Mutating a nanobody against Acetobacter acyl carrier protein

The target is acyl carrier protein from Acetobacter: MNSELISKKLIRVFCEAFPSLTKESAPDATIDNTPGWDSLATLTLFTLIEERMGIKIGYDSLTTVKSFSDIKKEIEKEVK

The starting nanobody, numbered sequentially along its chain: EVQLVESGGGLVQAGGSLRLSCVASGIDVSRNLIAWYRQPPGNERDWVATIYRDILLYADSVKGRFTVSRDNAKNTLYLQMNSLEPEDTATYYCWDLRSRIWGQGTLVTVSS

Predicted structure:
Amino acid sequence: MNSELISKKLIRVFCEAFPSLTKESAPDATIDNTPGWDSLATLTLFTLIEERMGIKIGYDSLTTVKSFSDIKKEIEKEVK
Amino acid sequence: EVQLVESGGGLVQAGGSLRLSCVASGIDVSRNLIAWYRQPPGNERDWVATIYRDILLYADSVKGRFTVSRDNAKNTLYLQMNSLEPEDTATYYCWDLRSRIWGQGTLVTVSS
Repeated sequence: MNSELISKKLIRVFCEAFPSLTKESAPDATIDNTPGWDSLATLTLFTLIEERMGIKIGYDSLTTVKSFSDIKKEIEKEVK
Repeated sequence: EVQLVESGGGLVQAGGSLRLSCVASGIDVSRNLIAWYRQPPGNERDWVATIYRDILLYADSVKGRFTVSRDNAKNTLYLQMNSLEPEDTATYYCWDLRSRIWGQGTLVTVSS
């Protein structure tokens, strides 16, 4: 799975988790600019990524990821 | 069919404690993300606490006072609420991420 396909699938996950996001805005999402991004939302994202993409991100990362870009990096580590 | 049934709500004085239960059917509480929410009178539902596998998460407003747990054999989640304040007055709900199903809620009233 290449970086472009990861981004496309991750955009869909973000839009599912955050109604305020669009396909255009999701890649730029951060905890600071996305309403409702609390710790439940981060866990929700990881759960959806596993379910929609078949990729399990280690839960050690729940406190360190703060953006779409951070989560994409975690996904790329798992598919390398 | 997914069903979540909350119970254990009631009237309690400030400083008191209550334990809420959420009995699930149609899903396995050990394998699904199920969250506690609350809806104060006239307000939106707010997330309270979640247990998922080994991960426990709490909203800042309840940290140190509320504890979430589960009993896999009974397919039940619990919310232990200690040091209750009048601001904790709300209807408390379970919610399942996968099915998007809510329980019917259980009312907690904290009097001063």

All structures and binding changes here are computed predictions, not measurements.

Trial 1 makes Y52→W + L97→E in the starting nanobody, the first parent. Y52 in CDR2 rests against target L43 and Y59, and L97 in CDR3 against target T44 and T47. The predicted interface is likely worse than the parent's. The variant has no reliable placement, so its contacts are unknown. Either the bulkier ring or the added charge could be responsible.

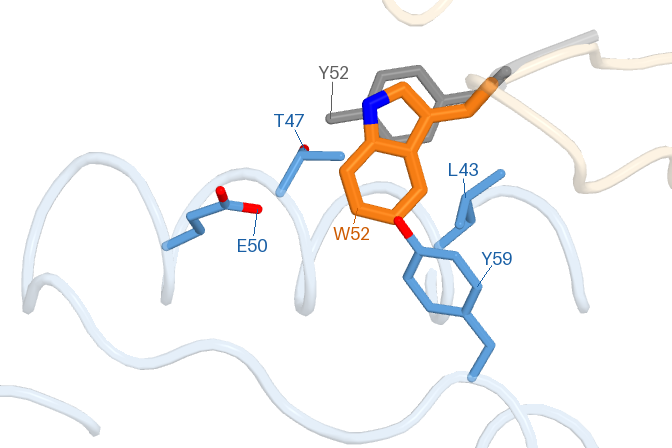
Y52→W near target L43, T47, E50 and Y59, with the old side chain gray, the new one orange and target residues blue. Only one of the repeated predictions is pictured each time, with dashes for its possible hydrogen bonds; the text goes by what most predictions agree on, which may be fewer bonds.

Trial 2 is T50→W + R100→Y. Binder T50 in CDR2 touches target L40, and R100 in CDR3 forms a salt bridge with target E16. The predicted consequence is weakened binding. No dependable pose emerges. Tryptophan may crowd L40, and tyrosine cannot replace a charge pair.

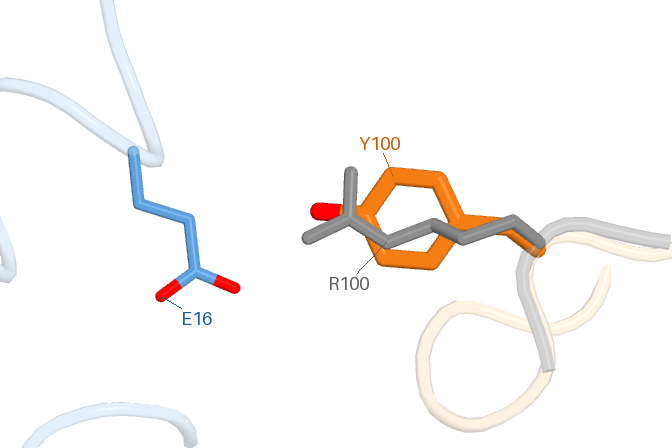
R100→Y near target E16, overlaid on the parent's pose.

Trial 3 tries T50→Y + Y52→N, changing binder residues that contact target L40 and target L43 and Y59, respectively. Modelled binding goes down. The pose is uncertain, but moving the aromatic ring plausibly overfills one site while leaving the other bare.

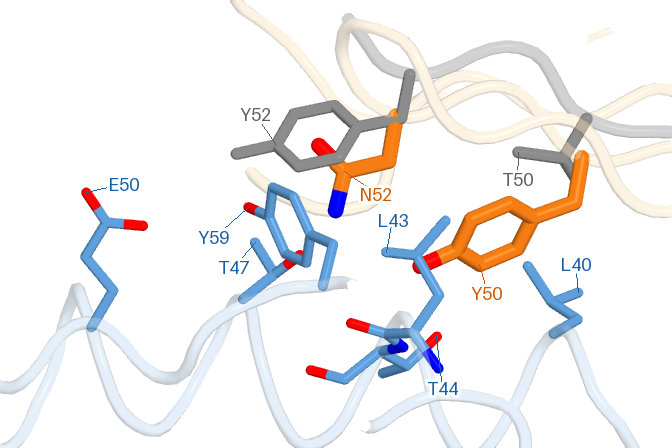
T50→Y + Y52→N near target L40, L43 and Y59, overlaid on the parent's pose.

Trial 4 pairs L57→I + L97→F. L57 in CDR2 lies against target S39 and L43, and binder L97 against target T44 and T47. The modelled interface is probably poorer than the parent's. There is no trustworthy pose. Both side chains stay hydrophobic, so shape may be the difficulty.

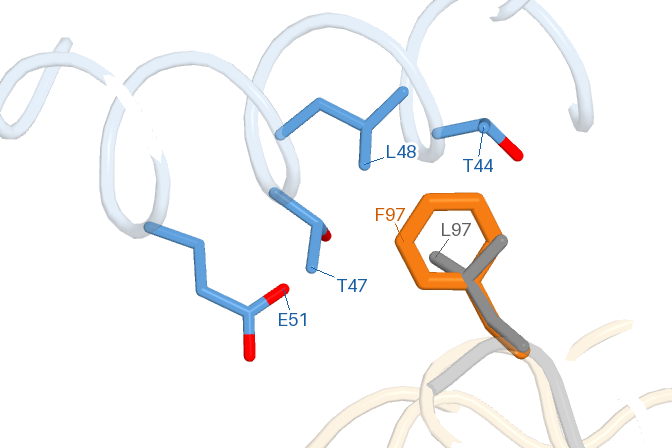
L97→F near target T44, T47, L48 and E51, overlaid on the parent's pose.

Trial 5 is L33→Q alone, in CDR1, where the leucine touches target L43. The expected result is weaker binding. The complex is not confidently placed. In this parent, glutamine may give up a hydrophobic contact without finding compensating hydrogen bonds.

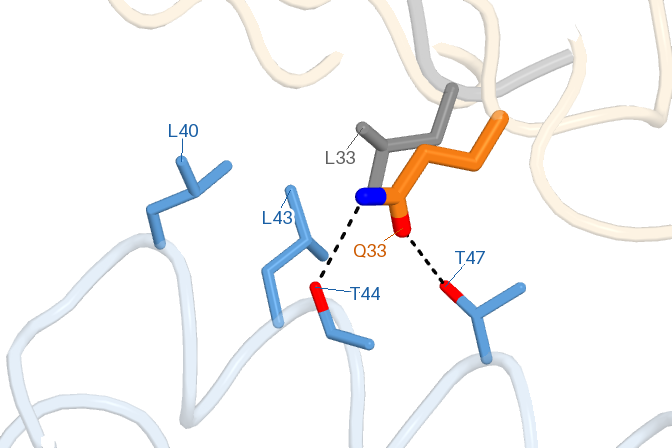
L33→Q near target L40, L43, T44 and T47.

Trial 6 makes I55→V + L57→I in CDR2. I55 meets target L43, Y59 and L62, and L57 meets target S39 and L43. Predicted binding drops. Again no pose is reliable. A shorter side chain at 55 or earlier branching at 57 could loosen the cover over this hydrophobic patch.

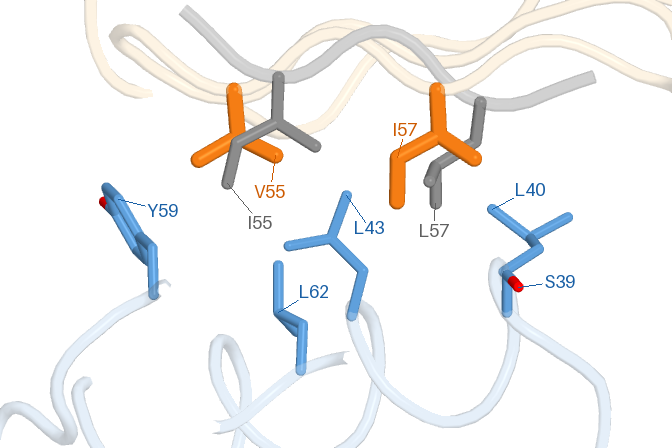
I55→V + L57→I near target S39, L43, Y59 and L62.

Trial 7 combines L33→Q + T50→V, where binder L33 touches target L43 and binder T50 touches target L40. The predicted interface is likely far better than the parent's, and both mutations are carried forward. Q33 packs against target L43 and T47 and hydrogen-bonds to T44 and T47, while V50 reaches both L40 and L43. Binder W47 also gains a hydrogen bond to target D38, and binder Y52 one to target E50. Valine swaps threonine's hydroxyl for a methyl, which suits the two leucines and may seat the nanobody so that the glutamine can find its partners. Since L33→Q alone loses ground, its value appears to depend on V50.

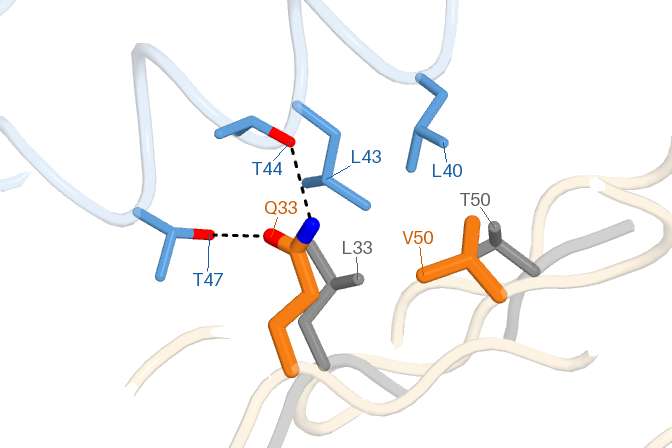
L33→Q + T50→V near target L40, L43, T44 and T47.

Trial 8 applies Q33→L + R98→H to this new parent. Binder Q33 holds the hydrogen bonds to target T44 and T47, while R98 in CDR3, initially salt-bridged to target E51, now only grazes it. The computed consequence is much weaker binding. L33 touches only L43, V50 loses its L43 contact, and H98 remains marginal at E51. The lost hydrogen bonds are the likelier cause, suggesting that Q33 and V50 work together, although the histidine's share is not isolated.

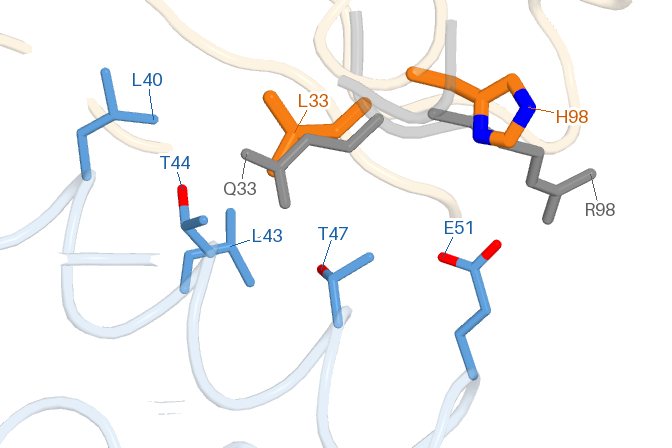
Q33→L + R98→H near target L43, T44, T47 and E51.

Trial 9 is Y52→V. In this parent the binder's tyrosine lies against target L43 and T47 and hydrogen-bonds to target E50. Modelled binding falls sharply. No credible pose remains. Valine has neither the broad ring nor the hydroxyl, so hydrophobic character alone seems insufficient here.

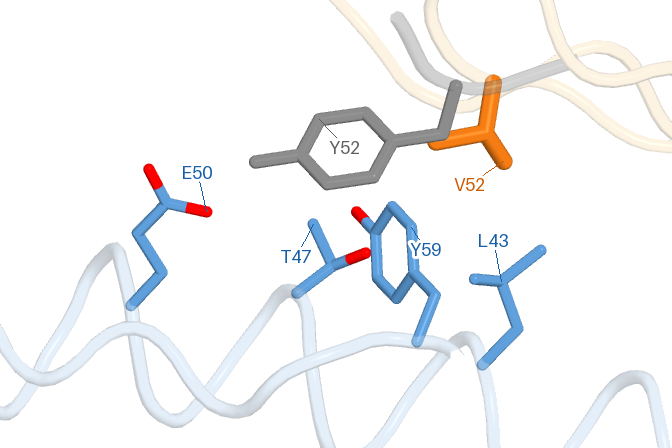
Y52→V near target L43, T47, E50 and Y59.

Trial 10 makes R53→K in CDR2, where the arginine forms a salt bridge with target E50. The predicted interface is about equal to the parent's, and R53 stays. Lysine keeps the bridge, though it sits near the like charge of target K56. Either long, positive side chain appears to serve.

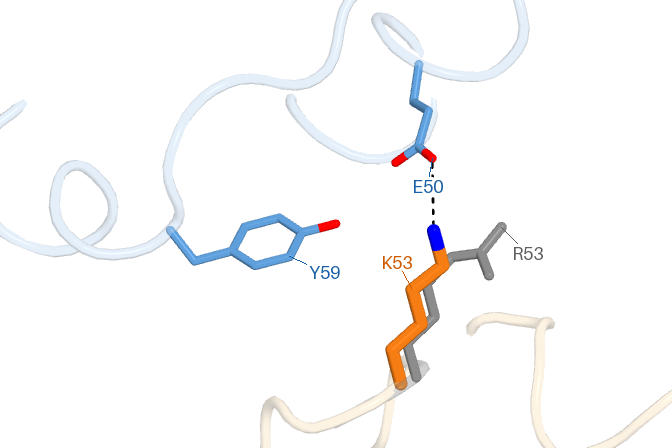
R53→K near target E50 and Y59.

Trial 11 is L97→Y, at a binder leucine that now contacts target T44, T47 and L48. The predicted effect is greatly weakened binding. Tyrosine keeps T44 and L48 but loses T47. Its long, flat side chain probably fits this helical surface less closely than a compact leucine.

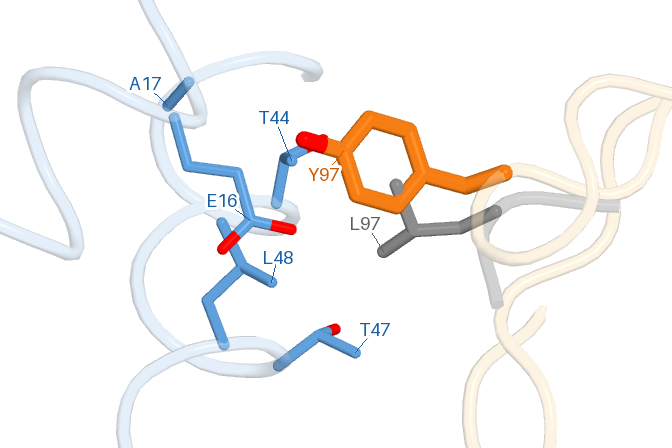
L97→Y near target E16, A17, T44, T47 and L48.

Trial 12 joins R53→A + L97→F. Binder R53 pairs with target E50, and binder L97 covers target T44, T47 and L48. Expected binding goes down steeply. A53 makes no lasting contact, whereas F97 retains leucine's partners. This points toward the missing salt bridge, but the ring may also carry a cost.

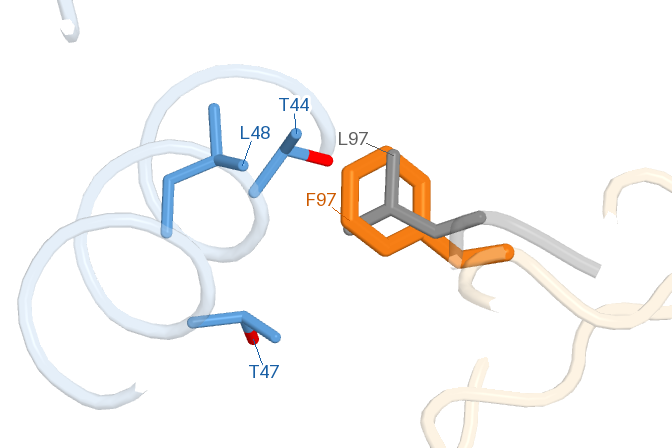
L97→F near target T44, T47 and L48.

Trial 13 tries Y52→T + R100→E. Binder Y52 contacts target L43, T47 and E50, and binder R100 bridges to target E16 while lying near the positive target R52. The modelled interface is likely far worse than the parent's. The pose is unresolved. Threonine is probably too short to stand in for tyrosine, and glutamate could repel E16, so either might account for the loss.

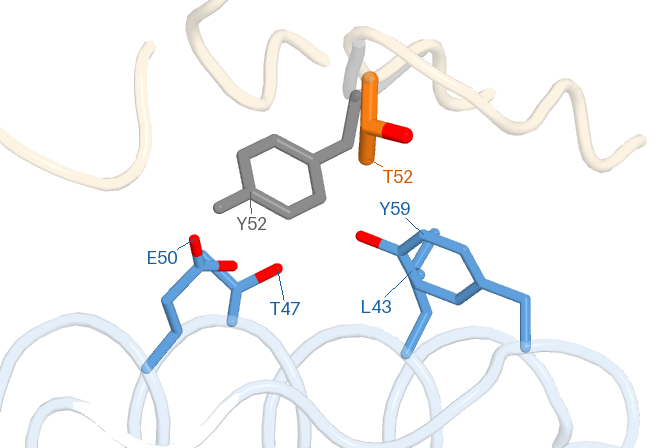
Y52→T near target L43, T47, E50 and Y59.

Trial 14 makes R98→L, at the binder arginine that only brushes target E51. The predicted consequence is strengthened binding, and L98 joins the parent. Leucine packs against E51, presumably along the nonpolar stem of its side chain. A steady packing contact seems worth more here than a flexible charge that is hardly engaged.

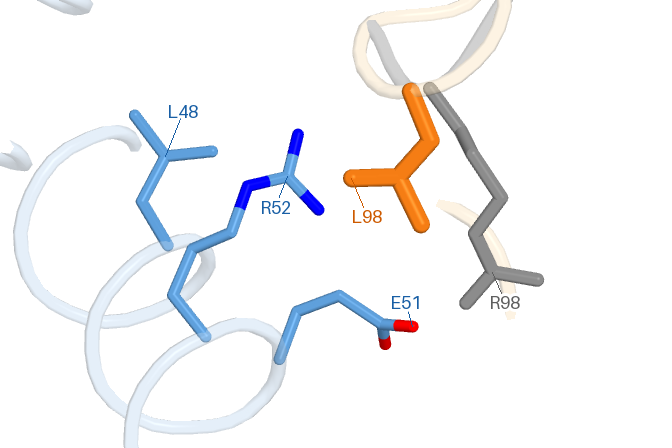
R98→L near target L48, E51 and R52.

Trial 15 is N32→H + L56→E, in CDR1 and CDR2. Neither binder residue has a persistent target contact. Computed binding goes up, and both mutations are kept. The new residues make no steady contact either, so the contacts do not explain the gain, and neither mutation can be credited alone.

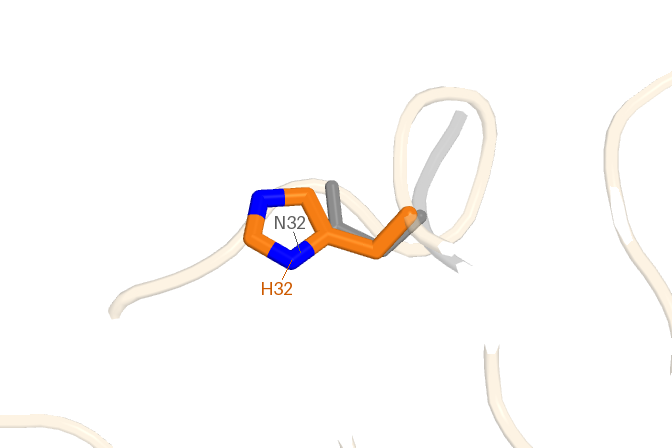
N32→H, with no target residue close enough to draw.

Trial 16 applies R53→N + L57→N to the updated parent. Binder R53 bridges to target E50, rests on Y59 and lies near K56, while binder L57 contacts target S39 and L43. The predicted interface is likely much poorer than the parent's. The variant cannot be placed with confidence. The asparagines remove both a charge pair and hydrophobic cover, and either loss could matter.

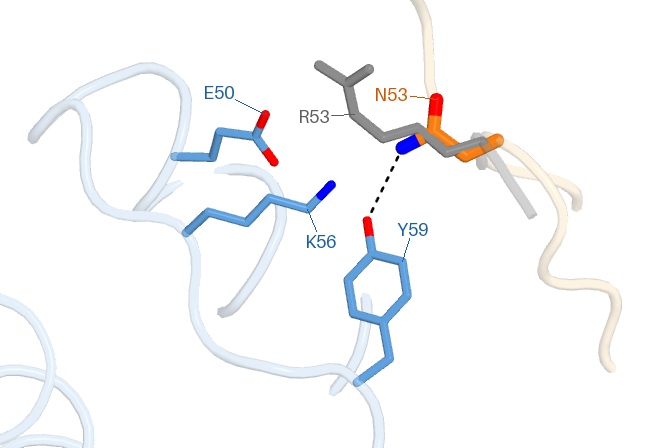
R53→N near target E50, K56 and Y59.

Trial 17 makes Y52→G + L97→Q. Binder Y52 engages target L43, T47 and E50, and binder L97 engages target T44, T47 and L48. The expected outcome is severely weakened binding. No reliable pose is found. Glycine removes a whole side chain and glutamine makes a packing site polar, which together probably undermine the grip around T47.

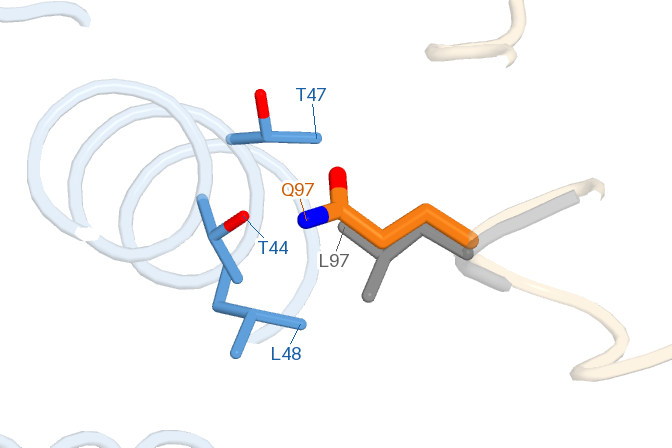
L97→Q near target T44, T47 and L48, overlaid on the parent's pose.

The best design is the one from trial 15, carrying N32→H + L33→Q + T50→V + L56→E + R98→L. Its interface is confidently modelled, and it is predicted to bind far better than the starting nanobody.

Its sequence is: EVQLVESGGGLVQAGGSLRLSCVASGIDVSRHQIAWYRQPPGNERDWVAVIYRDIELYADSVKGRFTVSRDNAKNTLYLQMNSLEPEDTATYYCWDLLSRIWGQGTLVTVSS

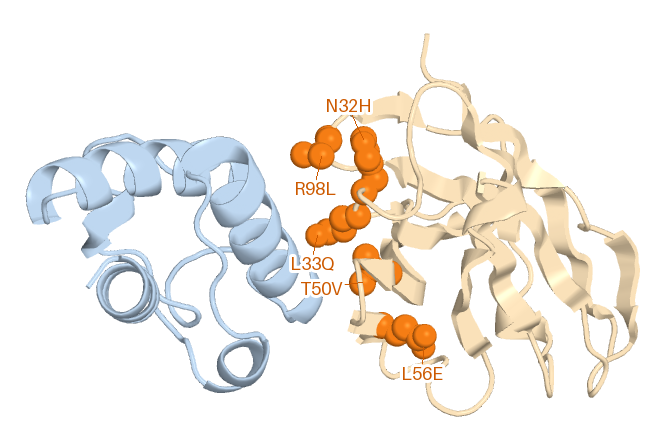
The final complex, with the target pale blue, the binder pale orange and side chains that differ from the start as orange spheres.

For this target, the predictions favor close hydrophobic packing around helical L40 and L43, supported by well-placed polar contacts. On the binder, that means a small nonpolar V50 together with Q33, whose amide reaches target T44 and T47. Binder Y52 supplies a ring for target L43 and T47 and a hydroxyl for target E50. Binder I55 and L57 extend the cover toward target Y59, L62 and S39, while framework W47 contacts target L40 and D38. Leucines suit binder 97, against target T44, T47 and L48, and binder 98, against target E51.

The predictions also favor arginine or lysine at binder 53, facing target E50, and the best design retains R100 opposite target E16. H32 and E56 help as a pair for reasons that remain unclear. They argue against shrinking binder Y52, placing tyrosine at 97, or using Q33 with the original T50. Large rings at 50, neutral residues at 53, replacements at 55, 57 or 100, and other substitutions at 97 also fare poorly, though only in combinations that leave their individual costs uncertain.